# Reshaping an antibody against a DUF3806 protein

Our starting design was an antibody Fv, modelled across a largely helical face of a DUF3806 domain-containing protein from Propionibacteriaceae. All the structures here were computed, and every effect comes from a model's rating of the interface, not from measurement.

The target: MVEPGTSNQQIVELDDGQRDWLDQLLVTAAEQGIDTDVDRLAAFFEEYRSEWFAMPDAERPDPNPLITVCGAAMGRLLADELRLRWVVLHDDLGTDLALVDIDPQPMQATFFPLELVGRRWTDDEPDDLAPIFHTLAGQVREMRANPR

The starting design: VH: QVQLVQSGGEVKKPGASVKVSCKASGYFFRFYTISWVRQAPGQGLEWMGWINPNSGGTNYEQKFQGRVTMTTDTSTGTAYMELRSLTSDDTAVYYCARGGGDPSIPFLSTGMDVWGQGTTVTVSS VL: DIQLTQSPDSLAVSLGERATINCKSSQSLPGTERYPIRFAWYQQKPGQPPKLLIYWVSNRASGVPDRFSGSGSGTDFTLTISSLQAEDVAVYYCQQYNSSPYTFGGGTKVDIK

This is the structural model for those sequences.
């Protein structure tokens, strides 16, 4: 279960600029073939990540563009699998792009796909995005089937 | 759309400090690095360093190490660059620039794709 | 640290003619299978911030006209303006962002002859 940010949280709709930005990321993900198959996404992500870590520290480029596209792809995969929608969450730590349930649920699912993927870039543990996807999807399905 | 808006120009005396702000809008601030670049009058561009709002990591050019501090406030989407112990050699226009990718082309860093308008800092005795 | 030396310092070219700007790196800039050479060109007009033209040696940034092209490898890099237009009067800077610290060339001023 993904917990939202801090105590003062507000959910709002994406404005036109935010929507345009996200839509461009999703187009890029589709062009790379990583937005419909989590195994393809996971392989793509790890190929870039492993080569990045093989570089001398001074030669490692900014990973955020890659993390962002992969995060959007992960978000599309989660949204399609679990019927989620993109929103903006405001809290004390800032403004974040998130996924929430489209349909009313006994307990709302909330994900931050860009941060989820970003944490796996710098994580010391070798985590594959595909097992993470399946674990999260399974947890949401269990929660919906057994609300308490 | 995507823009970076910097604080206004400042006049400082030698030995003082200056803190320049750079307010981002039109994109999710946390996911793009901010570089700081300065340009002395009639001179070229000089890279000072970058900050990654996602990780909090910084990388400073050696000549500024110990005199510069780059920070961010993700709640307001604002980057800051503070330069201490100013001398007349620090008179310049200071730019913030987003280091990012173009979502419509490969997801790798494209260099500094969006720039602030610049902040003139004048150091005079 | 990687030093970039631009040549010439200034260049005057007739409208519609080719302008060529060179940038030489003090060290070879390596690319890899997944990470290309991180080398860029910027345009700066008077009173304006720089504008990204070319990244990864040869890729045009969004909205940049086809007359701008970049090439090079190793230590030698070139910006070409195939048919100079009046609005191309500016100072041009090369930049490497392949290795920290990132560095700029000294600039090349392009004018109409």
């Amino acid at each position: 279960m993904v917990e939202p940010g801090t105590s003062n949280q507000q959910i709002v709709e994406l404005d036109d600029g935010q929507r345009d930005w996200l839509d461009q990321l999703l187009v890029t993900a589709a062009e790379q073939g990583i937005d419909t198959d989590v195994d393809r996404l996971a392989a793509f992500f790890e190929e870039y990540r492993s080569e990045w870590f093989a570089m001398p520290d001074a030669e490692r480029p900014d990973p955020n563009p890659l993390i962002t596209v992969c995060g959007a792809a992960m978000g599309r995969l989660l949204a399609d699998e679990l019927r989620l929608r993109w929103v903006v969450l405001h809290d004390d730590l800032g403004t974040d792009l998130a996924l929430v349930d489209i349909d009313p649920q006994p307990m709302q699912a909330t994900f931050f796909p860009l941060e989820l993927v970003g944490r796996r870039w710098t994580d010391d543990e070798p985590d594959d995005l595909a097992p993470i996807f399946h674990t999260l999807a399974g947890q949401v399905r269990e929660m919906r089937a057994n609300p308490r | 759309q995507v823009q970076l808006v910097q604080s206004g120009g400042e006049v400082k005396k030698p030995g003082a400090s200056v803190k320049v702000s750079c307010k981002a809008s039109g994109y999710f601030f946390r996911f793009y690095t901010i570089s700081w670049v300065r340009q002395a009058p009639g001179q070229g561009l000089e890279w000072m360093g970058w900050i990654n709002p996602n990780s909090g990591g910084t990388n400073y050019e050696q000549k500024f190490q110990g005199r510069v501090t780059m920070t961010t406030d993700t709640s307001t989407g604002t980057a800051y660059m503070e330069l201490r112990s100013l001398t007349s050699d620090d008179t310049a226009v200071y730019y913030c620039a987003r280091g990012g990718g173009d979502p419509s082309i490969p997801f790798l860093s494209t260099g500094m794709d969006v720039w602030g308008q610049g902040t003139t800092v004048t150091v005079s005795s | 640290d990687i030093q970039l030396t631009q040549s010439p310092d200034s260049l005057a070219v007739s409208l519609g003619e080719r302008a060529t700007i060179n940038c030489k790196s003090s060290q070879s800039l390596p690319g890899t299978e997944r990470y290309p050479i991180r080398f860029a060109w910027y345009q700066q007009k008077p009173g304006q911030p720089p504008k990204l033209l070319i990244y990864w040696v040869s890729n045009r940034a969004s909205g940049v006209p086809d007359r701008f092209s970049g090439s090079g490898s190793g230590t030698d890099f070139t910006l070409t303006i195939s048919s100079l237009q009046a609005e191309d009067v500016a100072v041009y800077y090369c930049q490497q962002y392949n290795s920290s610290p990132y560095t700029f060339g000294g600039g090349t001023k392009v004018d109409i002859k």

Numbering runs sequentially along each chain. The heavy-chain CDR-H1 loop lay around target W21 and D96, while CDR-H3 reached a mostly nonpolar patch around target F44, Y48 and L66. The light-chain CDR-L1 loop covered the target from E47 to P61.

## Candidate 1

We begin with heavy-chain S109→H + light-chain R34→K + Y35→G. S109 grazed target P65, R34 formed salt bridges with target E47 and E51, and Y35 lay against target Y48, W52 and their neighbours.

Once these were introduced, the predicted interaction weakened sharply, with no reliable pose. Losing the tyrosine ring may have hurt, but its effect wasn't isolated.

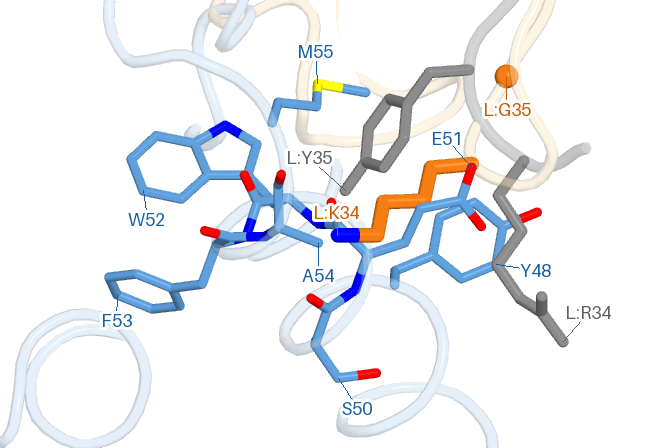
Light-chain Y35→G + R34→K overlaid on the earlier pose near target Y48, E51 and W52, with old side chains gray, new ones orange and target residues blue. Here and below, any dashes link polar atoms that lie close in one sampled model; only those that persist from model to model count as bonds in the text.

## Candidate 2

Next came heavy-chain N52→Q + light-chain Y35→K. N52 hydrogen-bonded to target N64, and Y35, besides packing, bonded to the target's Y48 backbone.

This pair was predicted to reduce affinity. Q52 only brushed the target, and K35 traded the ring's contacts for a salt bridge with target E51. That charge pairing apparently couldn't cover the combined losses.

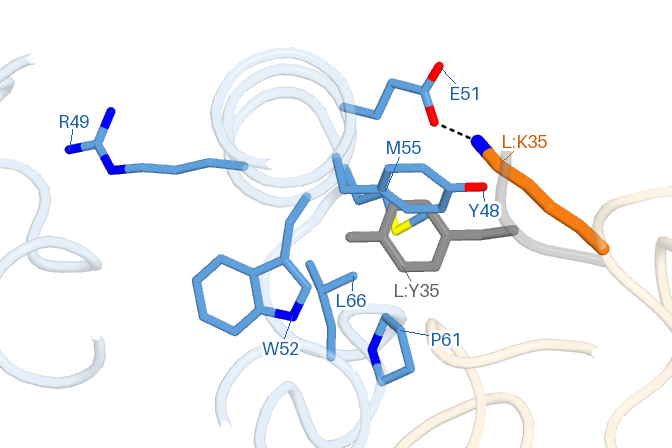
Light-chain Y35→K beside target Y48, E51 and W52.

## Candidate 3

Here we had heavy-chain F28→Y + S109→D. F28 nestled among target Q18, W21, V88 and T95 through L97, while S109 skimmed target P65.

Against the best design so far, still the original, this ranked far lower for predicted binding. No dependable pose emerged. Either an added hydroxyl in a snug site or a new negative charge near an acidic target could have been responsible.

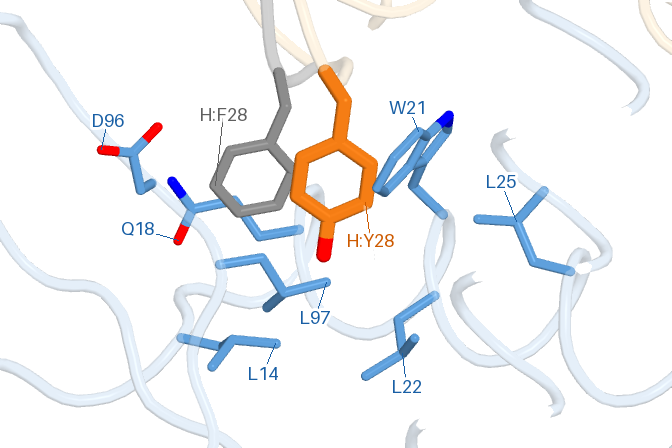
Heavy-chain F28→Y overlaid on the earlier pose near target Q18, W21 and L97.

## Candidate 4

This candidate combined heavy-chain N54→S + S109→T + light-chain Y35→H. Of the original residues, only Y35 made substantial contact, spanning target Y48, E51, W52, M55 and P61.

With these replacements, modelled binding was greatly weakened, and the antibody couldn't be placed confidently. Histidine's smaller, more polar ring might cover that surface poorly, though the heavy-chain replacements remained suspects too.

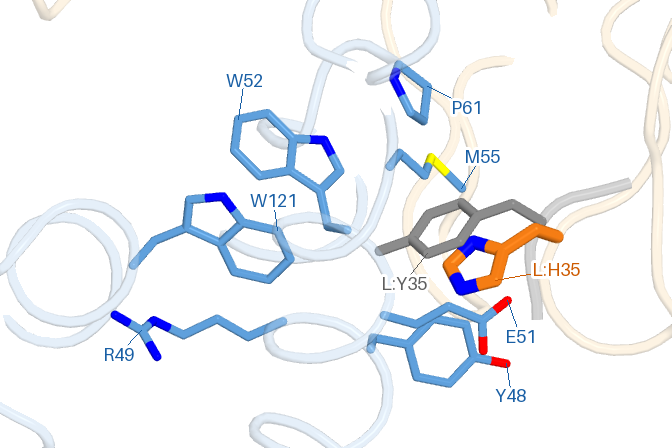
Light-chain Y35→H overlaid on the earlier pose near target Y48, W52 and P61.

## Candidate 5

Now consider heavy-chain Y32→K + light-chain R34→T. Y32 packed against target W21 and hydrogen-bonded to it, and R34 paired with target E47 and E51.

The predicted interaction became much weaker, leaving no trustworthy pose. Removing an aromatic contact and a charge pairing together may have loosened both chains' hold.

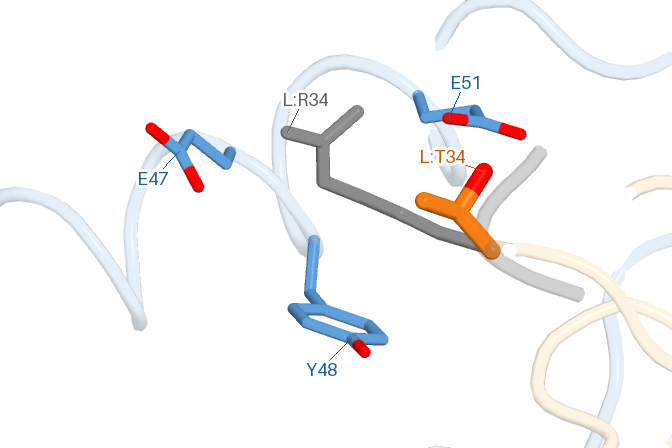
Light-chain R34→T overlaid on the earlier pose beside target E47, Y48 and E51.

## Candidate 6

Then came heavy-chain F28→S + light-chain N98→K. F28 filled the site beside target W21, whereas N98 just brushed target A58 and E59.

In the model, this was a strongly affinity-reducing change, without a settled pose. Serine would plausibly leave the ring's space empty, although the lysine may also have contributed.

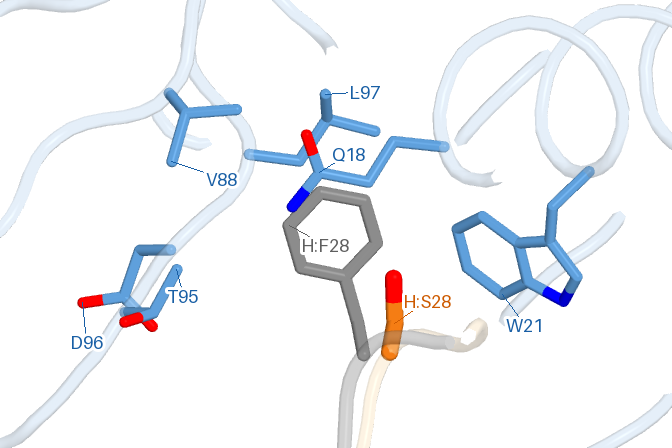
Heavy-chain F28→S overlaid on the earlier pose near target W21, V88 and L97.

## Candidate 7

The replacements here were heavy-chain P103→T + light-chain R34→Y. P103 rested on target Q24 and L25, its backbone bonding to target T28, and R34 reached target E47 and E51.

Compared with the original, the variant ranked lower for predicted binding. T103 kept the backbone bond but lost target L25, and Y34 kept the packing without the salt bridges. Either loss could have mattered, as could giving up proline's rigidity.

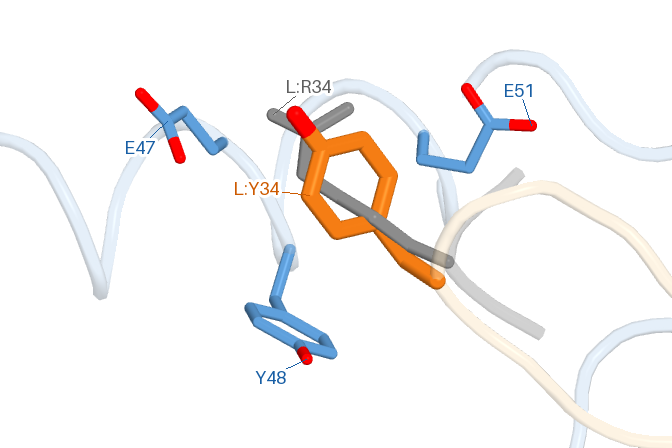
Light-chain R34→Y beside target E47, Y48 and E51.

## Candidate 8

This one carried heavy-chain F28→S + R30→K + F107→A. F28 sat beside target W21, R30 formed a salt bridge with target D96, and F107 lay among target Q32, F44, Y48, L66 and V69.

Computed binding was severely weakened, and no pose was convincing. Stripping both rings at once may have removed too much packing, but we can't divide the blame.

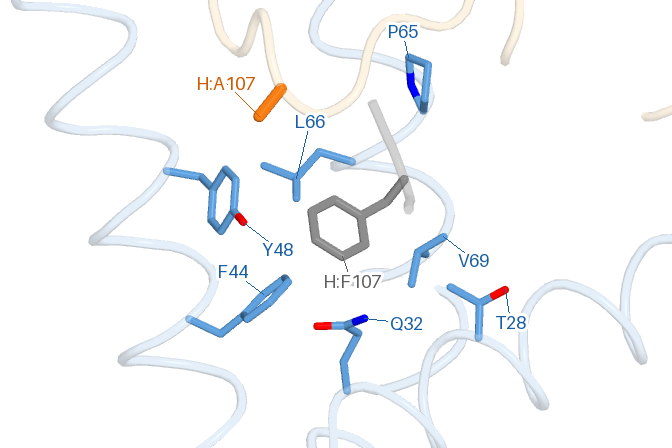
Heavy-chain F107→A overlaid on the earlier pose near target F44, Y48 and L66.

## Candidate 9

Next was heavy-chain G99→A + light-chain R34→Y + Y35→N. G99 had no lasting contact, while R34 and Y35 both engaged the target around Y48 and E51.

Once these were introduced, the predicted interaction persisted about unaltered, and the original stayed our reference. Neither Y34 nor N35 held the target steadily, and A99 only grazed target D62. Heavy-chain T33 gained a hydrogen bond to target N64, and light-chain S99 and S100 packed against target E59 and A58. Perhaps these compensated, so R34 and Y35 didn't look indispensable.

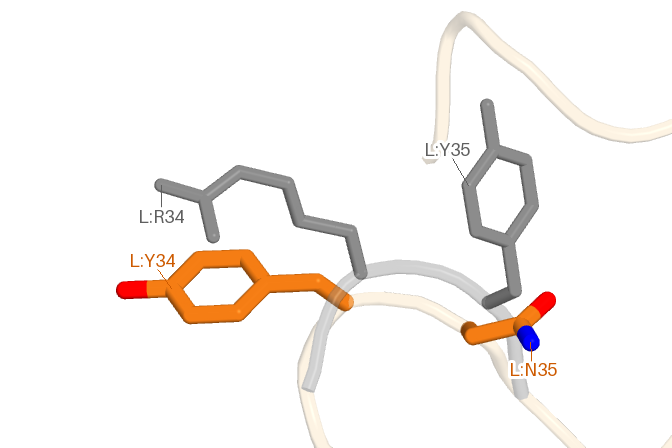
Light-chain Y35→N + R34→Y, with the old binder overlaid on the new pose and no target residue close enough to draw.

## Candidate 10

Here heavy-chain F28→Y + light-chain E33→Q were paired. F28 occupied the site between target W21 and L97, and E33 made no consistent contact.

The pair was predicted to reduce affinity greatly, and its pose was uncertain. Suspicion fell on the tyrosine, shared with candidate 3, but it was never tested alone.

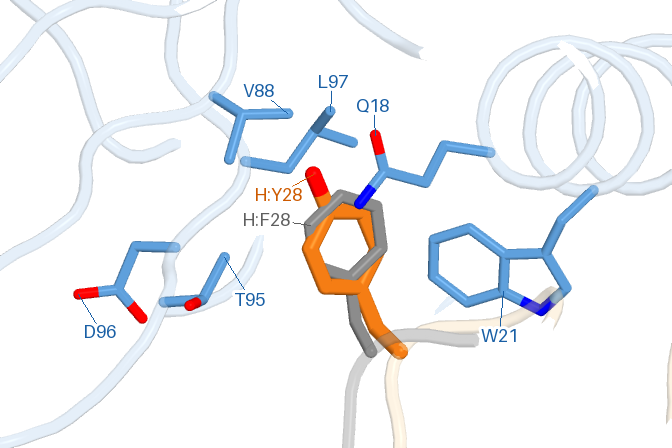
Heavy-chain F28→Y near target Q18, W21 and L97.

## Candidate 11

We turn to heavy-chain I105→R + F107→G. I105 had no stable contact, while F107 packed into the patch around target F44 and shared a backbone hydrogen bond with target L66.

Benchmarked against the original, this ranked higher for predicted binding and became the best design so far. G107 merely brushed target Y48, but neighbouring heavy-chain P106 now packed against target Q32 and F44. Glycine may have let the loop resettle. R105 found no steady partner, though its charge might have suited this acidic target at a distance.

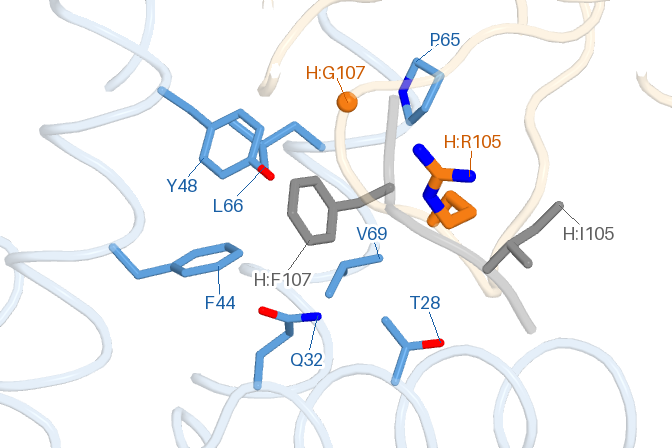
Heavy-chain F107→G + I105→R near target Q32, F44 and Y48.

## Candidate 12

Onto that design went heavy-chain F31→L + light-chain Y35→M + R38→L. F31 lay against target T68 and L114, Y35 covered the surface around target W52, and R38 hydrogen-bonded to the target's E59 backbone.

Predicted binding was markedly weakened, with no credible pose. The new side chains offered neither flat rings nor hydrogen-bond donors, so nonpolar character alone was perhaps insufficient.

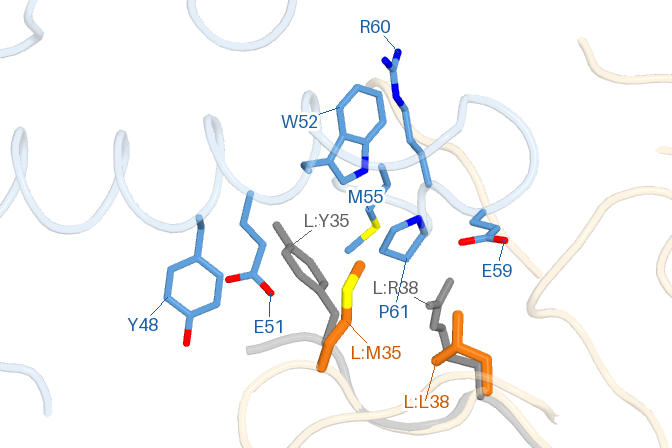
Light-chain Y35→M + R38→L overlaid on the earlier pose near target W52, E59 and P61.

## Candidate 13

Also built on candidate 11 was heavy-chain S104→A + light-chain P30→Y + T32→I. S104 and P30 lightly touched target T28 and E59, respectively, and T32 hydrogen-bonded to target E51.

The modelled interaction weakened steeply, and the placement became unreliable. Isoleucine couldn't supply threonine's hydrogen bond, and replacing proline may have reshaped CDR-L1.

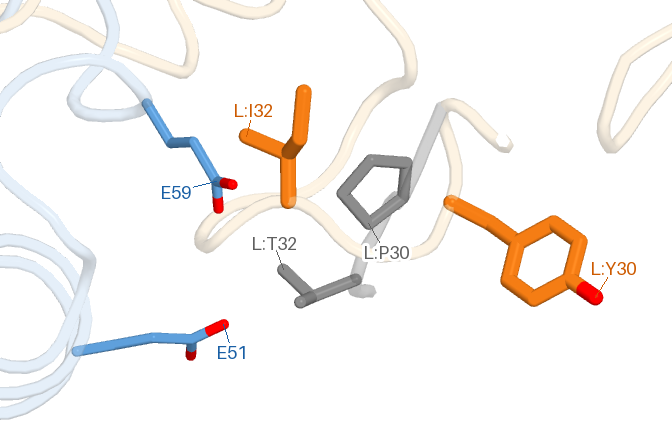
Light-chain T32→I + P30→Y overlaid on the earlier pose beside target E51 and E59.

## Candidate 14

Now take heavy-chain F28→Y + G107→F + light-chain A61→E. F28 still sat beside target W21 and L97, G107 skimmed target Y48, and A61 had no regular contact.

This was predicted to enhance affinity, making it the best design so far, with heavy-chain R105 carried along. The pose shifted. F107 packed against target T28, Q32, F44, Y48, P65, L66 and V69, Y28 retained only target W21, and E61 found no steady partner. Heavy-chain F31 gained target L25 and P65, while heavy-chain R30 lost its salt bridge to target D96.

Refilling the nonpolar patch plausibly helped, though no replacement was isolated. The tyrosine seen in candidates 3 and 10 was evidently tolerated in this setting.

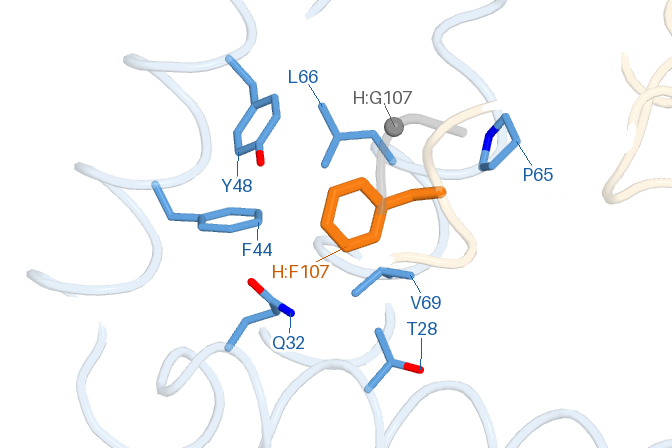
Heavy-chain G107→F among target F44, Y48, L66 and V69.

## Candidate 15

From there came heavy-chain Y28→W + F31→Y. Y28 leaned on target W21, and F31 on target W21, L25, P65 and T68.

Against candidate 14, this ranked far lower for predicted binding. Yet W28 spread across the site the original phenylalanine had occupied, and Y31 hydrogen-bonded to target D96. Y31 did lose target L25 and P65, which may have mattered, but the contacts don't explain so large a drop.

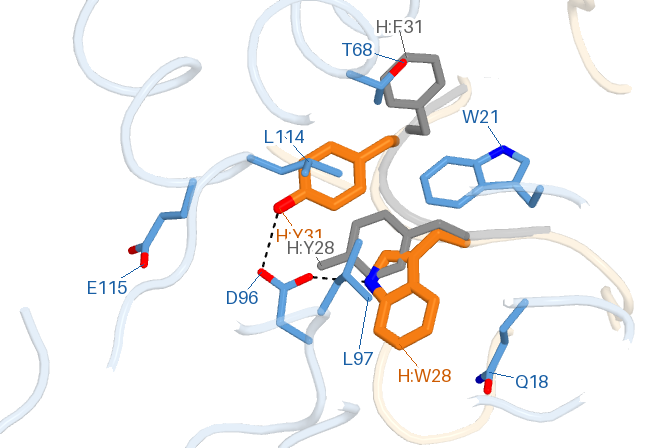
Heavy-chain F31→Y + Y28→W near target W21, D96 and L114, with the old binder overlaid on the new pose.

## Candidate 16

Candidate 14 also received heavy-chain F31→W + N52→K + L108→Q. F31 packed between target W21 and P65, N52 hydrogen-bonded to target D62, and L108 grazed target Y48.

Computed binding was greatly weakened. The pose moved, with W31 lying toward target I67, L114 and E115, K52 losing the hydrogen bond, and Q108 meeting target P61. Heavy-chain S104 lost its backbone bond to target Q32, and heavy-chain F107 left target P65. The bulkier ring may have helped push the antibody out of register.

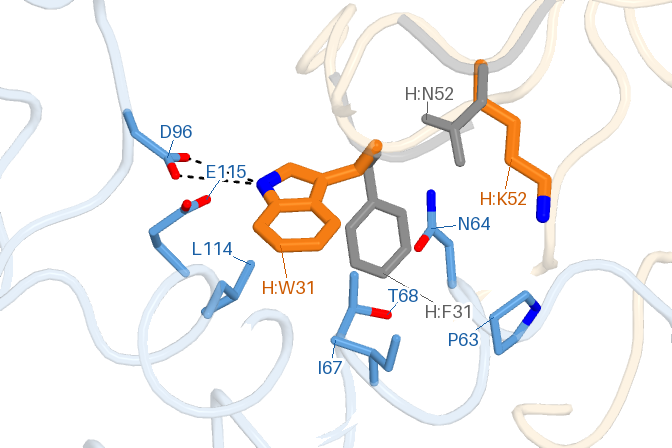
Heavy-chain F31→W + N52→K near target N64, D96 and L114, with the old binder overlaid on the new pose.

## What this target asks of a binder

The overall best was candidate 14, with a confidently modelled interface and far better predicted binding than the start. It differed from the original by heavy-chain F28→Y + I105→R + light-chain A61→E.

Its sequence: VH: QVQLVQSGGEVKKPGASVKVSCKASGYYFRFYTISWVRQAPGQGLEWMGWINPNSGGTNYEQKFQGRVTMTTDTSTGTAYMELRSLTSDDTAVYYCARGGGDPSRPFLSTGMDVWGQGTTVTVSS VL: DIQLTQSPDSLAVSLGERATINCKSSQSLPGTERYPIRFAWYQQKPGQPPKLLIYWVSNRESGVPDRFSGSGSGTDFTLTISSLQAEDVAVYYCQQYNSSPYTFGGGTKVDIK

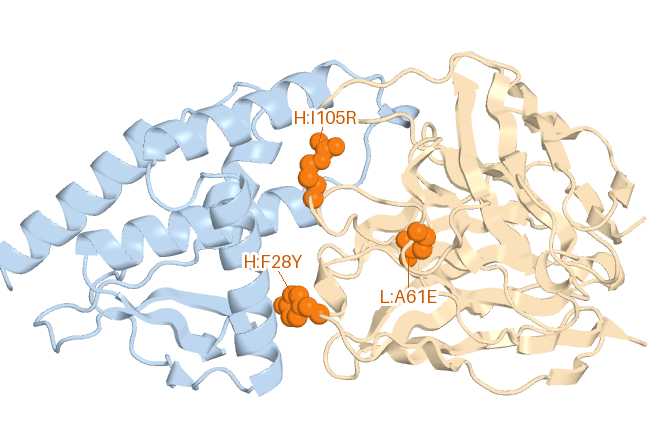
The final complex, with the target pale blue, the binder pale orange and side chains that differ from the start as orange spheres.

The predictions favored phenylalanine at heavy-chain 107, against target F44, Y48 and L66, although glycine was workable alongside R105. They favored another phenylalanine at heavy-chain 31, over target L25 and P65, and phenylalanine or, depending on context, tyrosine at heavy-chain 28, beside target W21. Small polar side chains, heavy-chain N52 and N54, suited target D62 and N64.

In the light chain, the favored design kept T32's hydroxyl and R34's positive charge at the target's E47 and E51 patch, Y35's ring over target Y48 and W52, and R38's bond to the target's E59 backbone. Candidate 9 suggested that some of this grip could be traded away, though without gain.

Since replacements always came in groups, the cautions are tentative. The predictions disfavored combinations that put serine at heavy-chain 28, replaced heavy-chain F31 or S109, or swapped light-chain hydrogen-bond donors for nonpolar side chains. Nor did they reward bigger rings simply for touching more of the target.